Target sequence: MSLGFSVSGRIGKPVAEVFDAVVNPKKLSGYFTTIGGASAPLVAGSAVVWWGKVPVEADEVVKDSRIVLRWDATDADGNPAYKTRIEMNFEPLDDGGTFVTIAESGWQEGAVGLKKSYLNCEGWSQMLACMKAYVEYGINLRDGYYRSEMKGEPASENNI

Starting binder sequence: MSQKEKEKELEKMQKEMNEIIGELEEAKKKGDKKKLKELREKLKEVLVKYFKLTNEVRESLDPKKILNYARFIYRVVEKLELAI

Co-folded model of the target and the binder:
């Protein structure tokens, strides 16, 4: 894996609860896929659709421990051109919380791939914050976040 | 709003959220449960608007700057425990 990033955070709930907030489409749509939803639970070997339009392939789903996904990355023109790999790891902490690590790798080298990797790094960092707020406090930070929710505008922008 | 205006508004919201966090800390020391609940809702409202505005600017900003906005959001979420 040549180009990638990793983000991490602590969520003050048991690992089973935190893991379920990612694999369970009803929960995921309460903080992350708040527009368009998630089409199905993450199950090893399955494919799902996030936000009603983004195909996601689930390569590994190890209960309460690890998720590996693949999805499309775009070229300079915004067309799908290759796939990146997402790794999520969930580690129980001594205090009863969970340490979550999310990494995405396989980015195209050069200025376009680098810029898009930073956009997704920010998006996953936001996801961790949204997940913490949702799992710990039942808060949806993405309420009204997407332009299409506000004025019916096209959802042509990066949803992550 | 222009890009520059949006960035200034983000900075203004950061100051507002830091002020609310300071008020949360004081209300927690006093055990003022009504004030804690009020401030939590106010902090949530500003944070949701901040989230939305960061999305409007993220593709136009220097990547380091957009990552700093995400880090700030996470730190604010950590402070929500003060309202419990």
């Amino acid at each position: 894996m040549s180009l990638g990033f990793s983000v991490s955070g602590r969520i003050g709930k048991p690992v089973a609860e935190v893991f379920d907030a990612v694999v369970n489409p009803k929960k995921l749509s309460g903080y992350f896929t708040t527009i368009g939803g998630a089409s199905a639970p993450l199950v090893a070997g399955s494919a799902v659709v996030w936000w009603g339009k983004v195909p996601v392939e689930a390569d590994e789903v190890v209960k309460d421990s690890r998720i590996v996904l693949r999805w499309d990355a775009t070229d300079a023109d915004g067309n799908p051109a290759y796939k990146t790999r997402i790794e999520m790891n969930f580690e129980p902490l001594d205090d009863g919380g969970t340490f979550v690590t999310i990494a995405e790798s396989g980015w195209q080298e050069g200025a376009v791939g680098l810029k898009k990797s930073y956009l997704n790094c920010e998006g996953w960092s936001q996801m961790l914050a949204c997940m913490k707020a949702y799992v710990e406090y039942g808060i949806n930070l993405r309420d009204g976040y997407y332009r299409s929710e506000m004025k019916g505008e096209p959802a042509s922008e990066n949803n992550i | 709003m222009s890009q520059k205006e949006k960035e200034k508004e983000l900075e203004k919201m950061q100051k507002e959220m830091n002020e609310i966090i300071g008020e949360l800390e004081e209300a927690k020391k006093k055990g003022d449960k009504k004030k804690l609940k009020e401030l939590r809702e106010k902090l949530k409202e500003v944070l949701v608007k901040y989230f939305k505005l960061t999305n409007e600017v993220r593709e136009s900003l220097d990547p380091k700057k957009i990552l700093n906005y995400a880090r700030f959001i996470y730190r604010v979420v950590e402070k929500l425990e003060l309202a419990i």

The target is an activator of Hsp90 ATPase homologue 1/2-like C-terminal domain-containing protein, possibly a single domain of it, and the binder is an 84-residue minibinder. All structures and outcomes described here are model predictions, not experimental results.

The site is largely helical, bordered by a strand and by loops. On binder helix 2, L47, V48 and F51 gather around target L141, and R58 forms a salt bridge with target E122. On binder helix 3, Y74 lies between target G9 and the helix bearing L128, A129 and K132, while L80 and the terminal I84 rest against target Y137. Each variant is made from, and compared with, the best design so far, called the parent sequence. Mutated positions always belong to the binder.

## Variant 1: positions 80 and 81

When introduced together, L to E at position 80 and E to A at position 81 are predicted to impair binding severely. E80 still lies against target Y137, but A81 loses the backbone hydrogen bond to that residue. Binder I84 also parts from target Y137, and binder V48 from target L141. A carboxylate is plausibly a poor substitute for leucine against an aromatic ring, although the two mutations cannot be judged separately. Neither is kept.

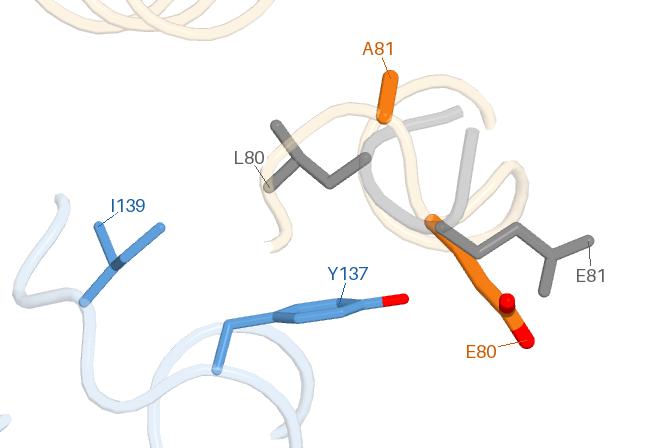
L to E at position 80 and E to A at position 81 beside target Y137 and I139, with old side chains gray, new ones orange and target residues blue. The close-ups each come from a single predicted structure, whose polar contacts are dashed; the text goes by what most predictions agree on, which may be fewer bonds.

## Variant 2: position 74

The variant with Y to W at position 74 is predicted to bind more strongly than the parent sequence. Both rings pack against target G9, L128, A129 and K132, but tryptophan gives up the tyrosine's hydrogen bond to the backbone of target R10. The broader indole probably covers this mostly nonpolar surface well enough to outweigh that loss. W74 is carried forward.

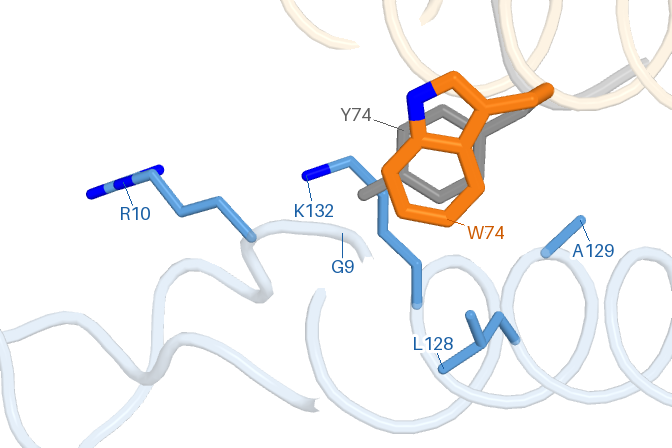
Y to W at position 74, with target G9, R10, L128, A129 and K132.

## Variant 3: position 58

For R to D at position 58, computed affinity worsens sharply. Arginine packs against target L119, hydrogen bonds to its backbone and pairs with target E122, whereas aspartate makes no lasting contact. Binder F51 and K52 also lose their packing against target Y145 and G144, respectively. Aspartate is probably too short to span the gap, and its charge is ill suited to the target glutamate. R58 stays.

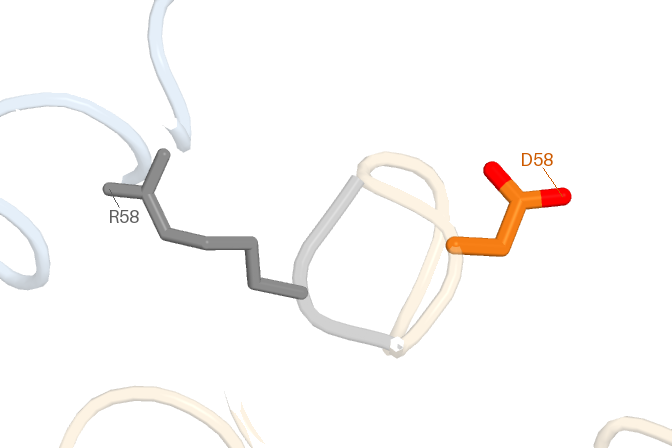
R to D at position 58, with the old binder laid onto the new pose and no target residue near enough to draw.

## Variant 4: position 55

With N to G at position 55, the binder is expected to hold the target about as firmly as before. Asparagine packs against target Y145 and hydrogen bonds to it, while glycine only grazes it, and binder K52 loses contact with target G144. These interactions apparently contribute little net benefit. The parent sequence is retained.

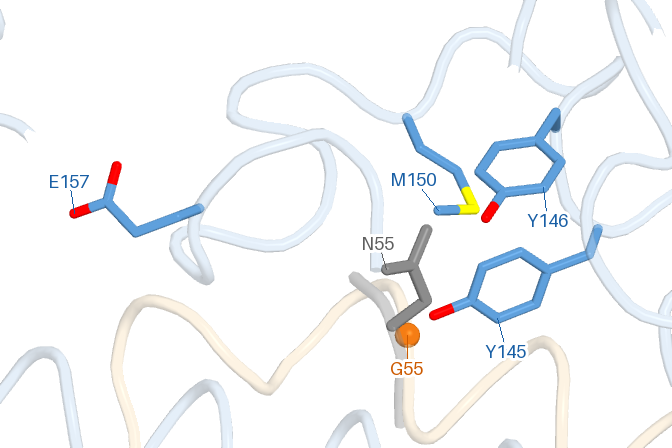
N to G at position 55, with target Y145, Y146, M150 and E157.

## Variant 5: position 81

The modelled complex bearing E to W at position 81 is likely looser than that of the parent sequence. In the current parent, E81 only brushes target Y137, whereas W81 makes a backbone hydrogen bond to it. The contacts therefore do not explain the decline, though a large nonpolar ring with nothing to pack against may be a liability. The mutation is dropped.

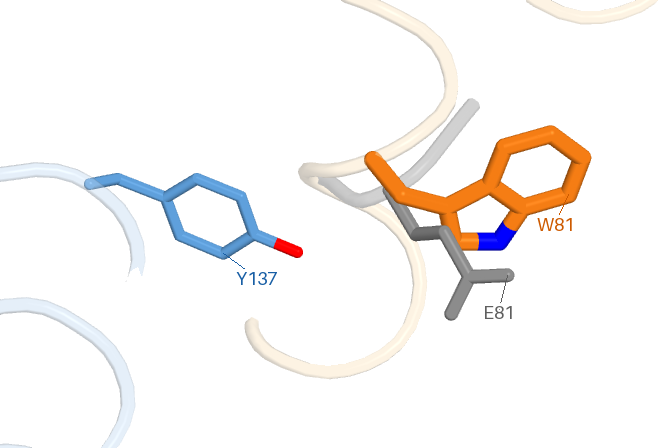
E to W at position 81, with target Y137.

## Variant 6: positions 55 and 56

Once N to T at position 55 and E to Q at position 56 are made, the predicted interaction is undermined. T55 packs against target Y145 without the hydrogen bond, Q56 loses a marginal contact with target M150, and binder R58 no longer packs against target L119. Glycine shed the same hydrogen bond without penalty, so that loss alone is an unlikely cause. The branched threonine may suit the helix poorly, or the charge at position 56 may matter. Neither mutation is kept.

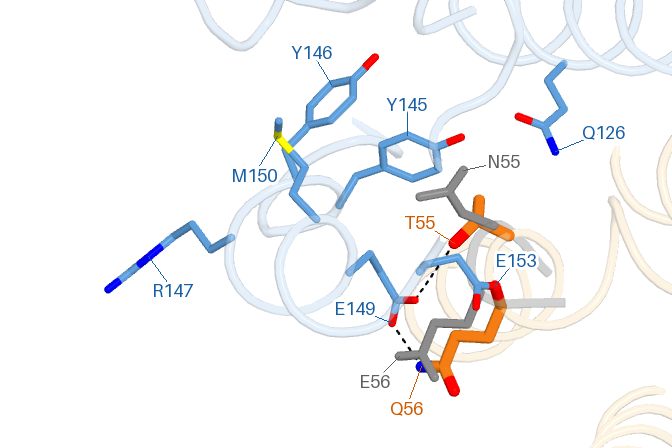
N to T at position 55 and E to Q at position 56, with nearby target residues including Q126, Y145 and M150.

## Variant 7: positions 58 and 80

When introduced into this binder, R to Q at position 58 and L to G at position 80 are predicted to impair binding greatly. No reliable arrangement of the complex emerges, so the new contacts are unknown. The mutations remove the charge that pairs with target E122 and a side chain that covers target Y137. Weakening two separate parts of the interface could account for the result, in unknown proportions. The parent sequence stands.

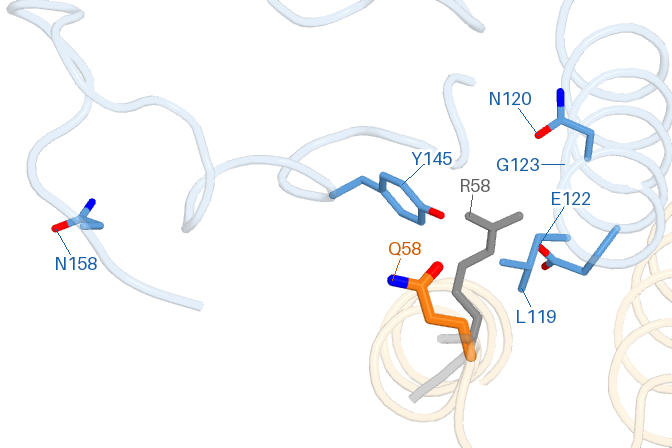
R to Q at position 58, with target residues including L119, E122 and Y145.

## Variant 8: position 44

With K to V at position 44, the binder is modelled as binding more strongly than the parent sequence. This helix 2 residue lies against target I139 both before and after. The gain probably comes from a better chemical match, since a compact hydrocarbon suits an isoleucine neighbour more than a flexible, charged lysine does. V44 is carried forward.

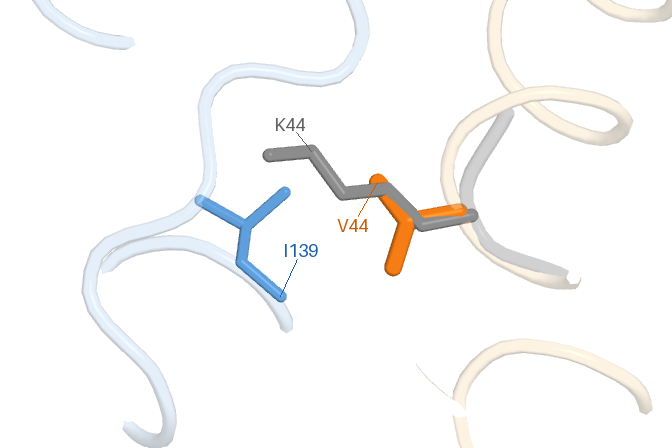
K to V at position 44, with target I139.

## Variant 9: position 55

For N to S at position 55, computed affinity is essentially maintained. Serine keeps the packing against target Y145 but not the hydrogen bond, and binder K52 comes near the like-charged target R147 without evident net cost. As with glycine, the asparagine's hydrogen bond appears dispensable. N55 remains in the parent sequence.

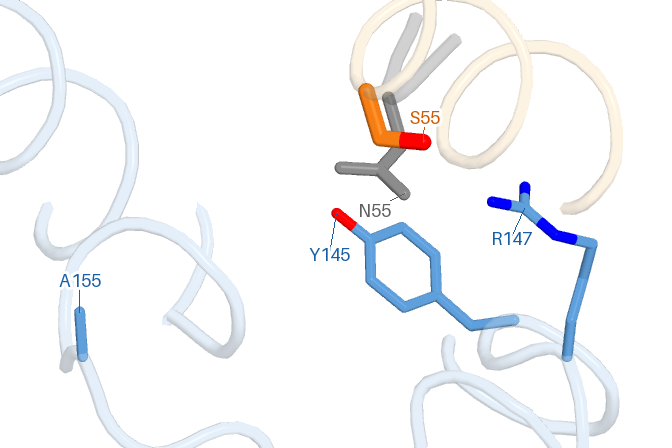
N to S at position 55, with target Y145, R147 and A155.

## Variant 10: position 58

With R to N at position 58, the binder is expected to hold the target less firmly. The salt bridge and packing with target E122 disappear, as does the hydrogen bond to the backbone of target L119, which asparagine only skims. A neutral replacement is thus costly too, suggesting that arginine's reach and charge are useful in themselves. The mutation is discarded.

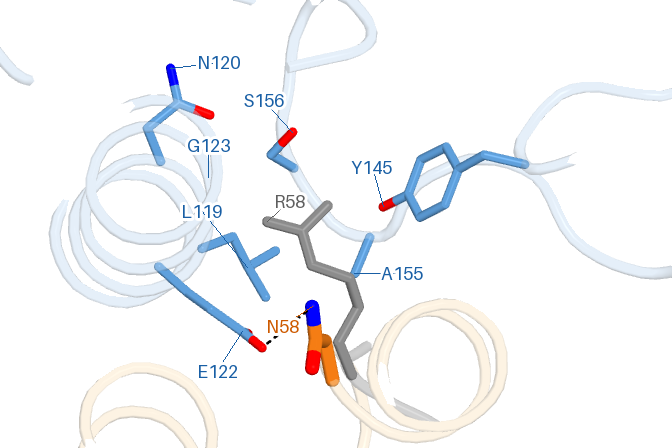
R to N at position 58, with target residues including L119, N120 and E122.

## Variant 11: positions 70 and 80

The modelled complex bearing A to L at position 70 and L to M at position 80 is likely tighter than that of the parent sequence. On helix 3, A70 scarcely reaches target E122 and S125, whereas L70 packs against target E122 and Q126. M80 keeps the contact with target Y137 and extends to I139.

Elsewhere, binder R58 gains a hydrogen bond to target Q126 and stops packing against L119. Binder E59 loses its backbone hydrogen bond to target K115, and binder L67 its contact with target C121. The longer nonpolar side chains plausibly fill spare room, though neither can be credited alone. Both are carried forward.

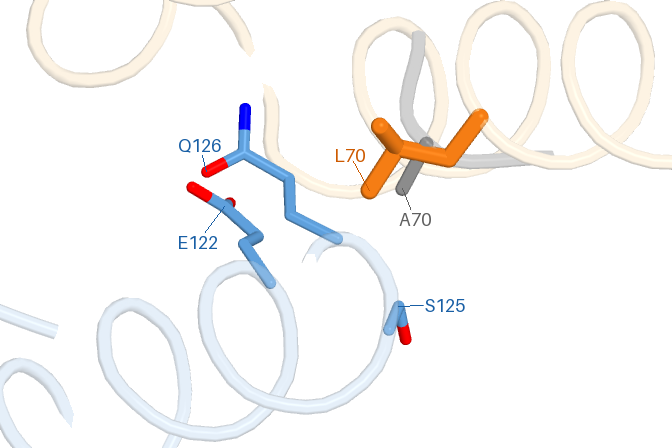
A to L at position 70, with target E122, S125 and Q126.

## Variant 12: position 40

Once R to V at position 40 is made, the predicted interaction is badly undermined. In the parent sequence, R40 reaches from helix 2 to hydrogen bond with the backbone of target Y137, while valine has no persistent contact. Unlike position 44, a turn away, this position seems to need a long hydrogen bond donor. R40 stays.

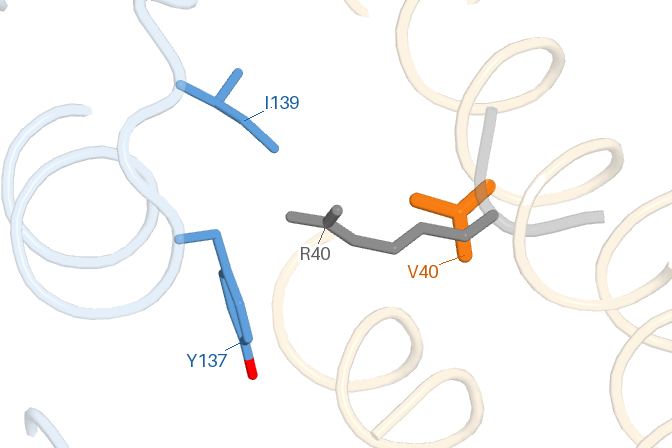
R to V at position 40, with target Y137 and I139.

## Variant 13: position 56

When introduced alone, E to G at position 56 is predicted to impair binding. Neither residue makes stable contact with the target here, so the contacts offer no explanation. Glycine may destabilize helix 2, although it is tolerated at position 55. Alternatively, the negative charge may matter, since variant 6 also removes it. E56 is retained.

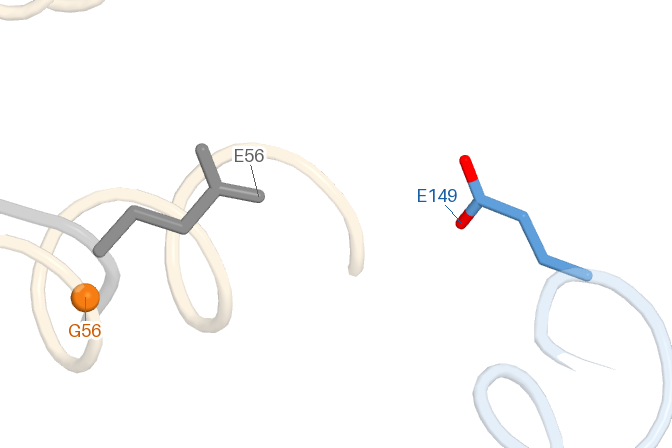
E to G at position 56, with target E149.

## Variant 14: positions 52 and 78

The variant with K to Q at position 52 and E to M at position 78 is predicted to bind far more weakly than the parent sequence. Q52 trades a glancing contact with target Y145 for packing against G144 and a hydrogen bond to the D143 backbone. E78 lightly touches target K132 and Y137, and M78 only the former.

Binder L70 gains contact with target S125, but binder R58 loses its hydrogen bonds to target Q126 and the I160 backbone, and binder M80 leaves target I139. These indirect losses may outweigh the gains, and either mutation could be responsible. Neither is kept.

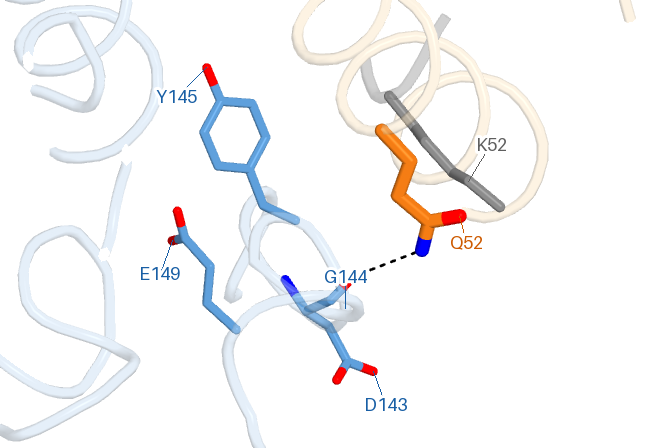
K to Q at position 52, with target D143, G144, Y145 and E149.

## Variant 15: position 74

For W to Y at position 74, a return to the starting residue, computed affinity worsens greatly. Tyrosine recovers the hydrogen bond to the backbone of target R10 but lacks tryptophan's packing against R10 and L128. Binder L67 gains contact with target E122, while binder R58 loses its bond to the target I160 backbone. As in variant 2, broad ring coverage appears to be worth more than the tyrosine's hydrogen bond. W74 stays.

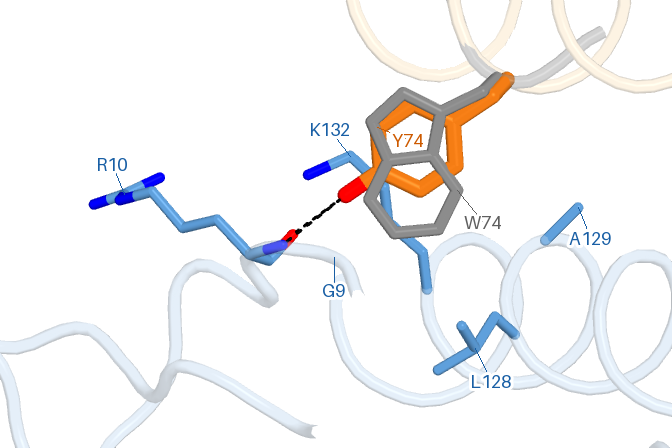
W to Y at position 74, with target G9, R10, L128, A129 and K132.

## Variant 16: position 58

With R to K at position 58, the binder is expected to hold the target less firmly. Arginine pairs with target E122 and hydrogen bonds to Q126 and the backbones of L119 and I160. Lysine makes only faint contact with target E122, Q126, Y145 and I160. Positive charge alone seems insufficient, probably because an amine cannot bridge several acceptors as the planar guanidinium group does. R58 is retained.

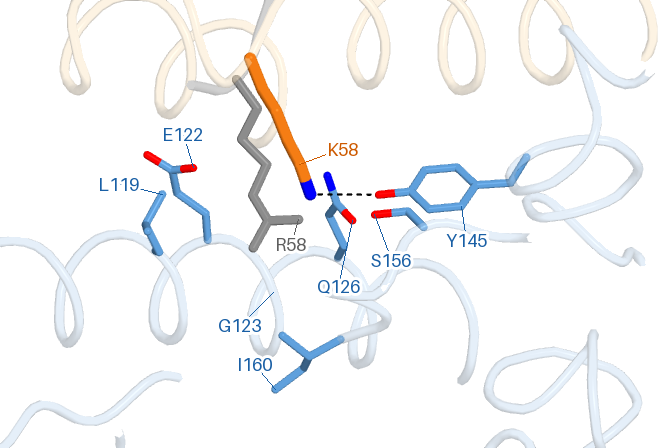
R to K at position 58, with target residues including L119, E122, Q126 and I160.

## Variant 17: position 84

The modelled complex bearing I to V at position 84 is likely about as tight as that of the parent sequence. Either residue packs against target Y137 from the binder's C-terminal loop, so the extra carbon of isoleucine appears to add little. The parent sequence is unchanged.

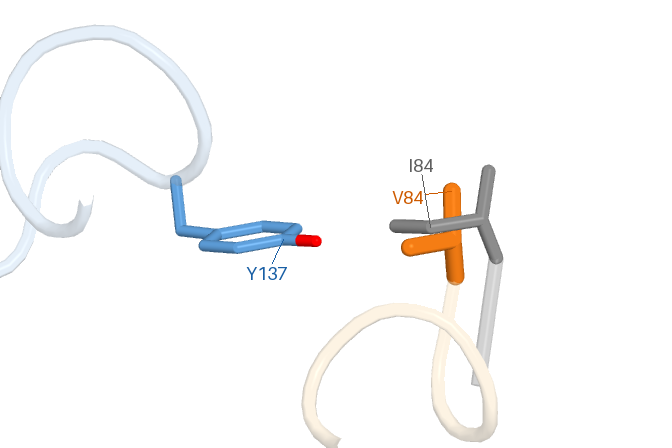
I to V at position 84, with target Y137.

## Variant 18: position 77

Once V to W at position 77 is made, the predicted interaction is severely undermined. Valine on helix 3 nestles against target K132, A133 and Y137, whereas the tryptophan variant cannot be placed on the target with confidence. The indole is probably too large for a spot where the binder and target helices approach closely. V77 stays.

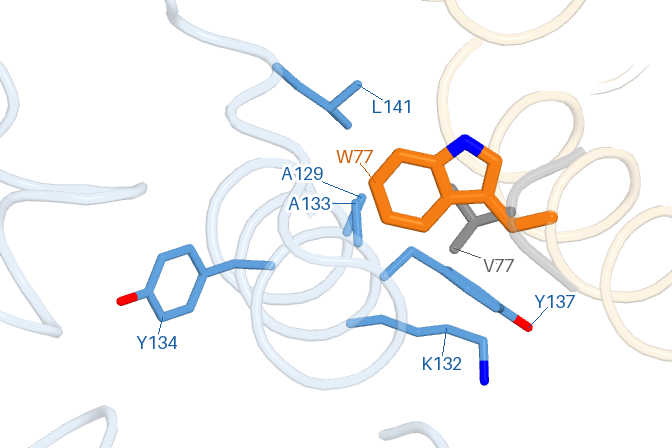
V to W at position 77, with the variant laid onto the earlier design's pose near target residues including K132, A133 and Y137.

## Final design and target preferences

Best binder sequence: MSQKEKEKELEKMQKEMNEIIGELEEAKKKGDKKKLKELREKLVEVLVKYFKLTNEVRESLDPKKILNYLRFIWRVVEKMELAI

This design, variant 11, carries K to V at position 44, A to L at position 70, Y to W at position 74 and L to M at position 80. It is predicted to bind far better than the starting binder, and its interface is modelled with confidence.

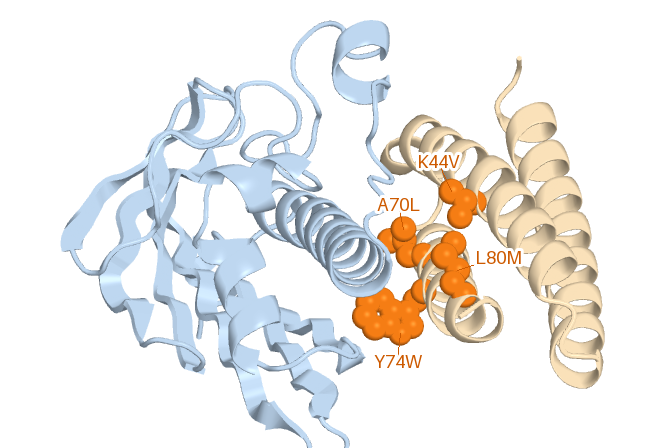
The final complex, with the target pale blue, the binder pale orange and side chains that differ from the start as orange spheres.

The predictions favor nonpolar side chains sized to each part of the site. These are a broad tryptophan at binder position 74 between the target strand and helix, a compact valine at 77, and valine at 44 against target I139. Leucine at 70 and methionine at 80 are favored as a pair. Binder L47, V48 and F51 cover target L141, although no variant tests them.

The predictions also favor arginine at two polar anchors: binder position 58, which engages target E122, Q126 and nearby backbone, and position 40, which reaches the backbone of target Y137. Binder position 55 tolerates glycine or serine, and position 84 tolerates valine.

They disfavor replacing either arginine, even with lysine at 58, as well as tryptophan at 77 or 81 and glycine at 56. Glutamate or glycine at 80, and the changes at 52 and 78, are disfavored only on the evidence of paired mutations. On this target, a new hydrogen bond is not expected to help if it comes at the expense of nonpolar packing and the network around binder R58.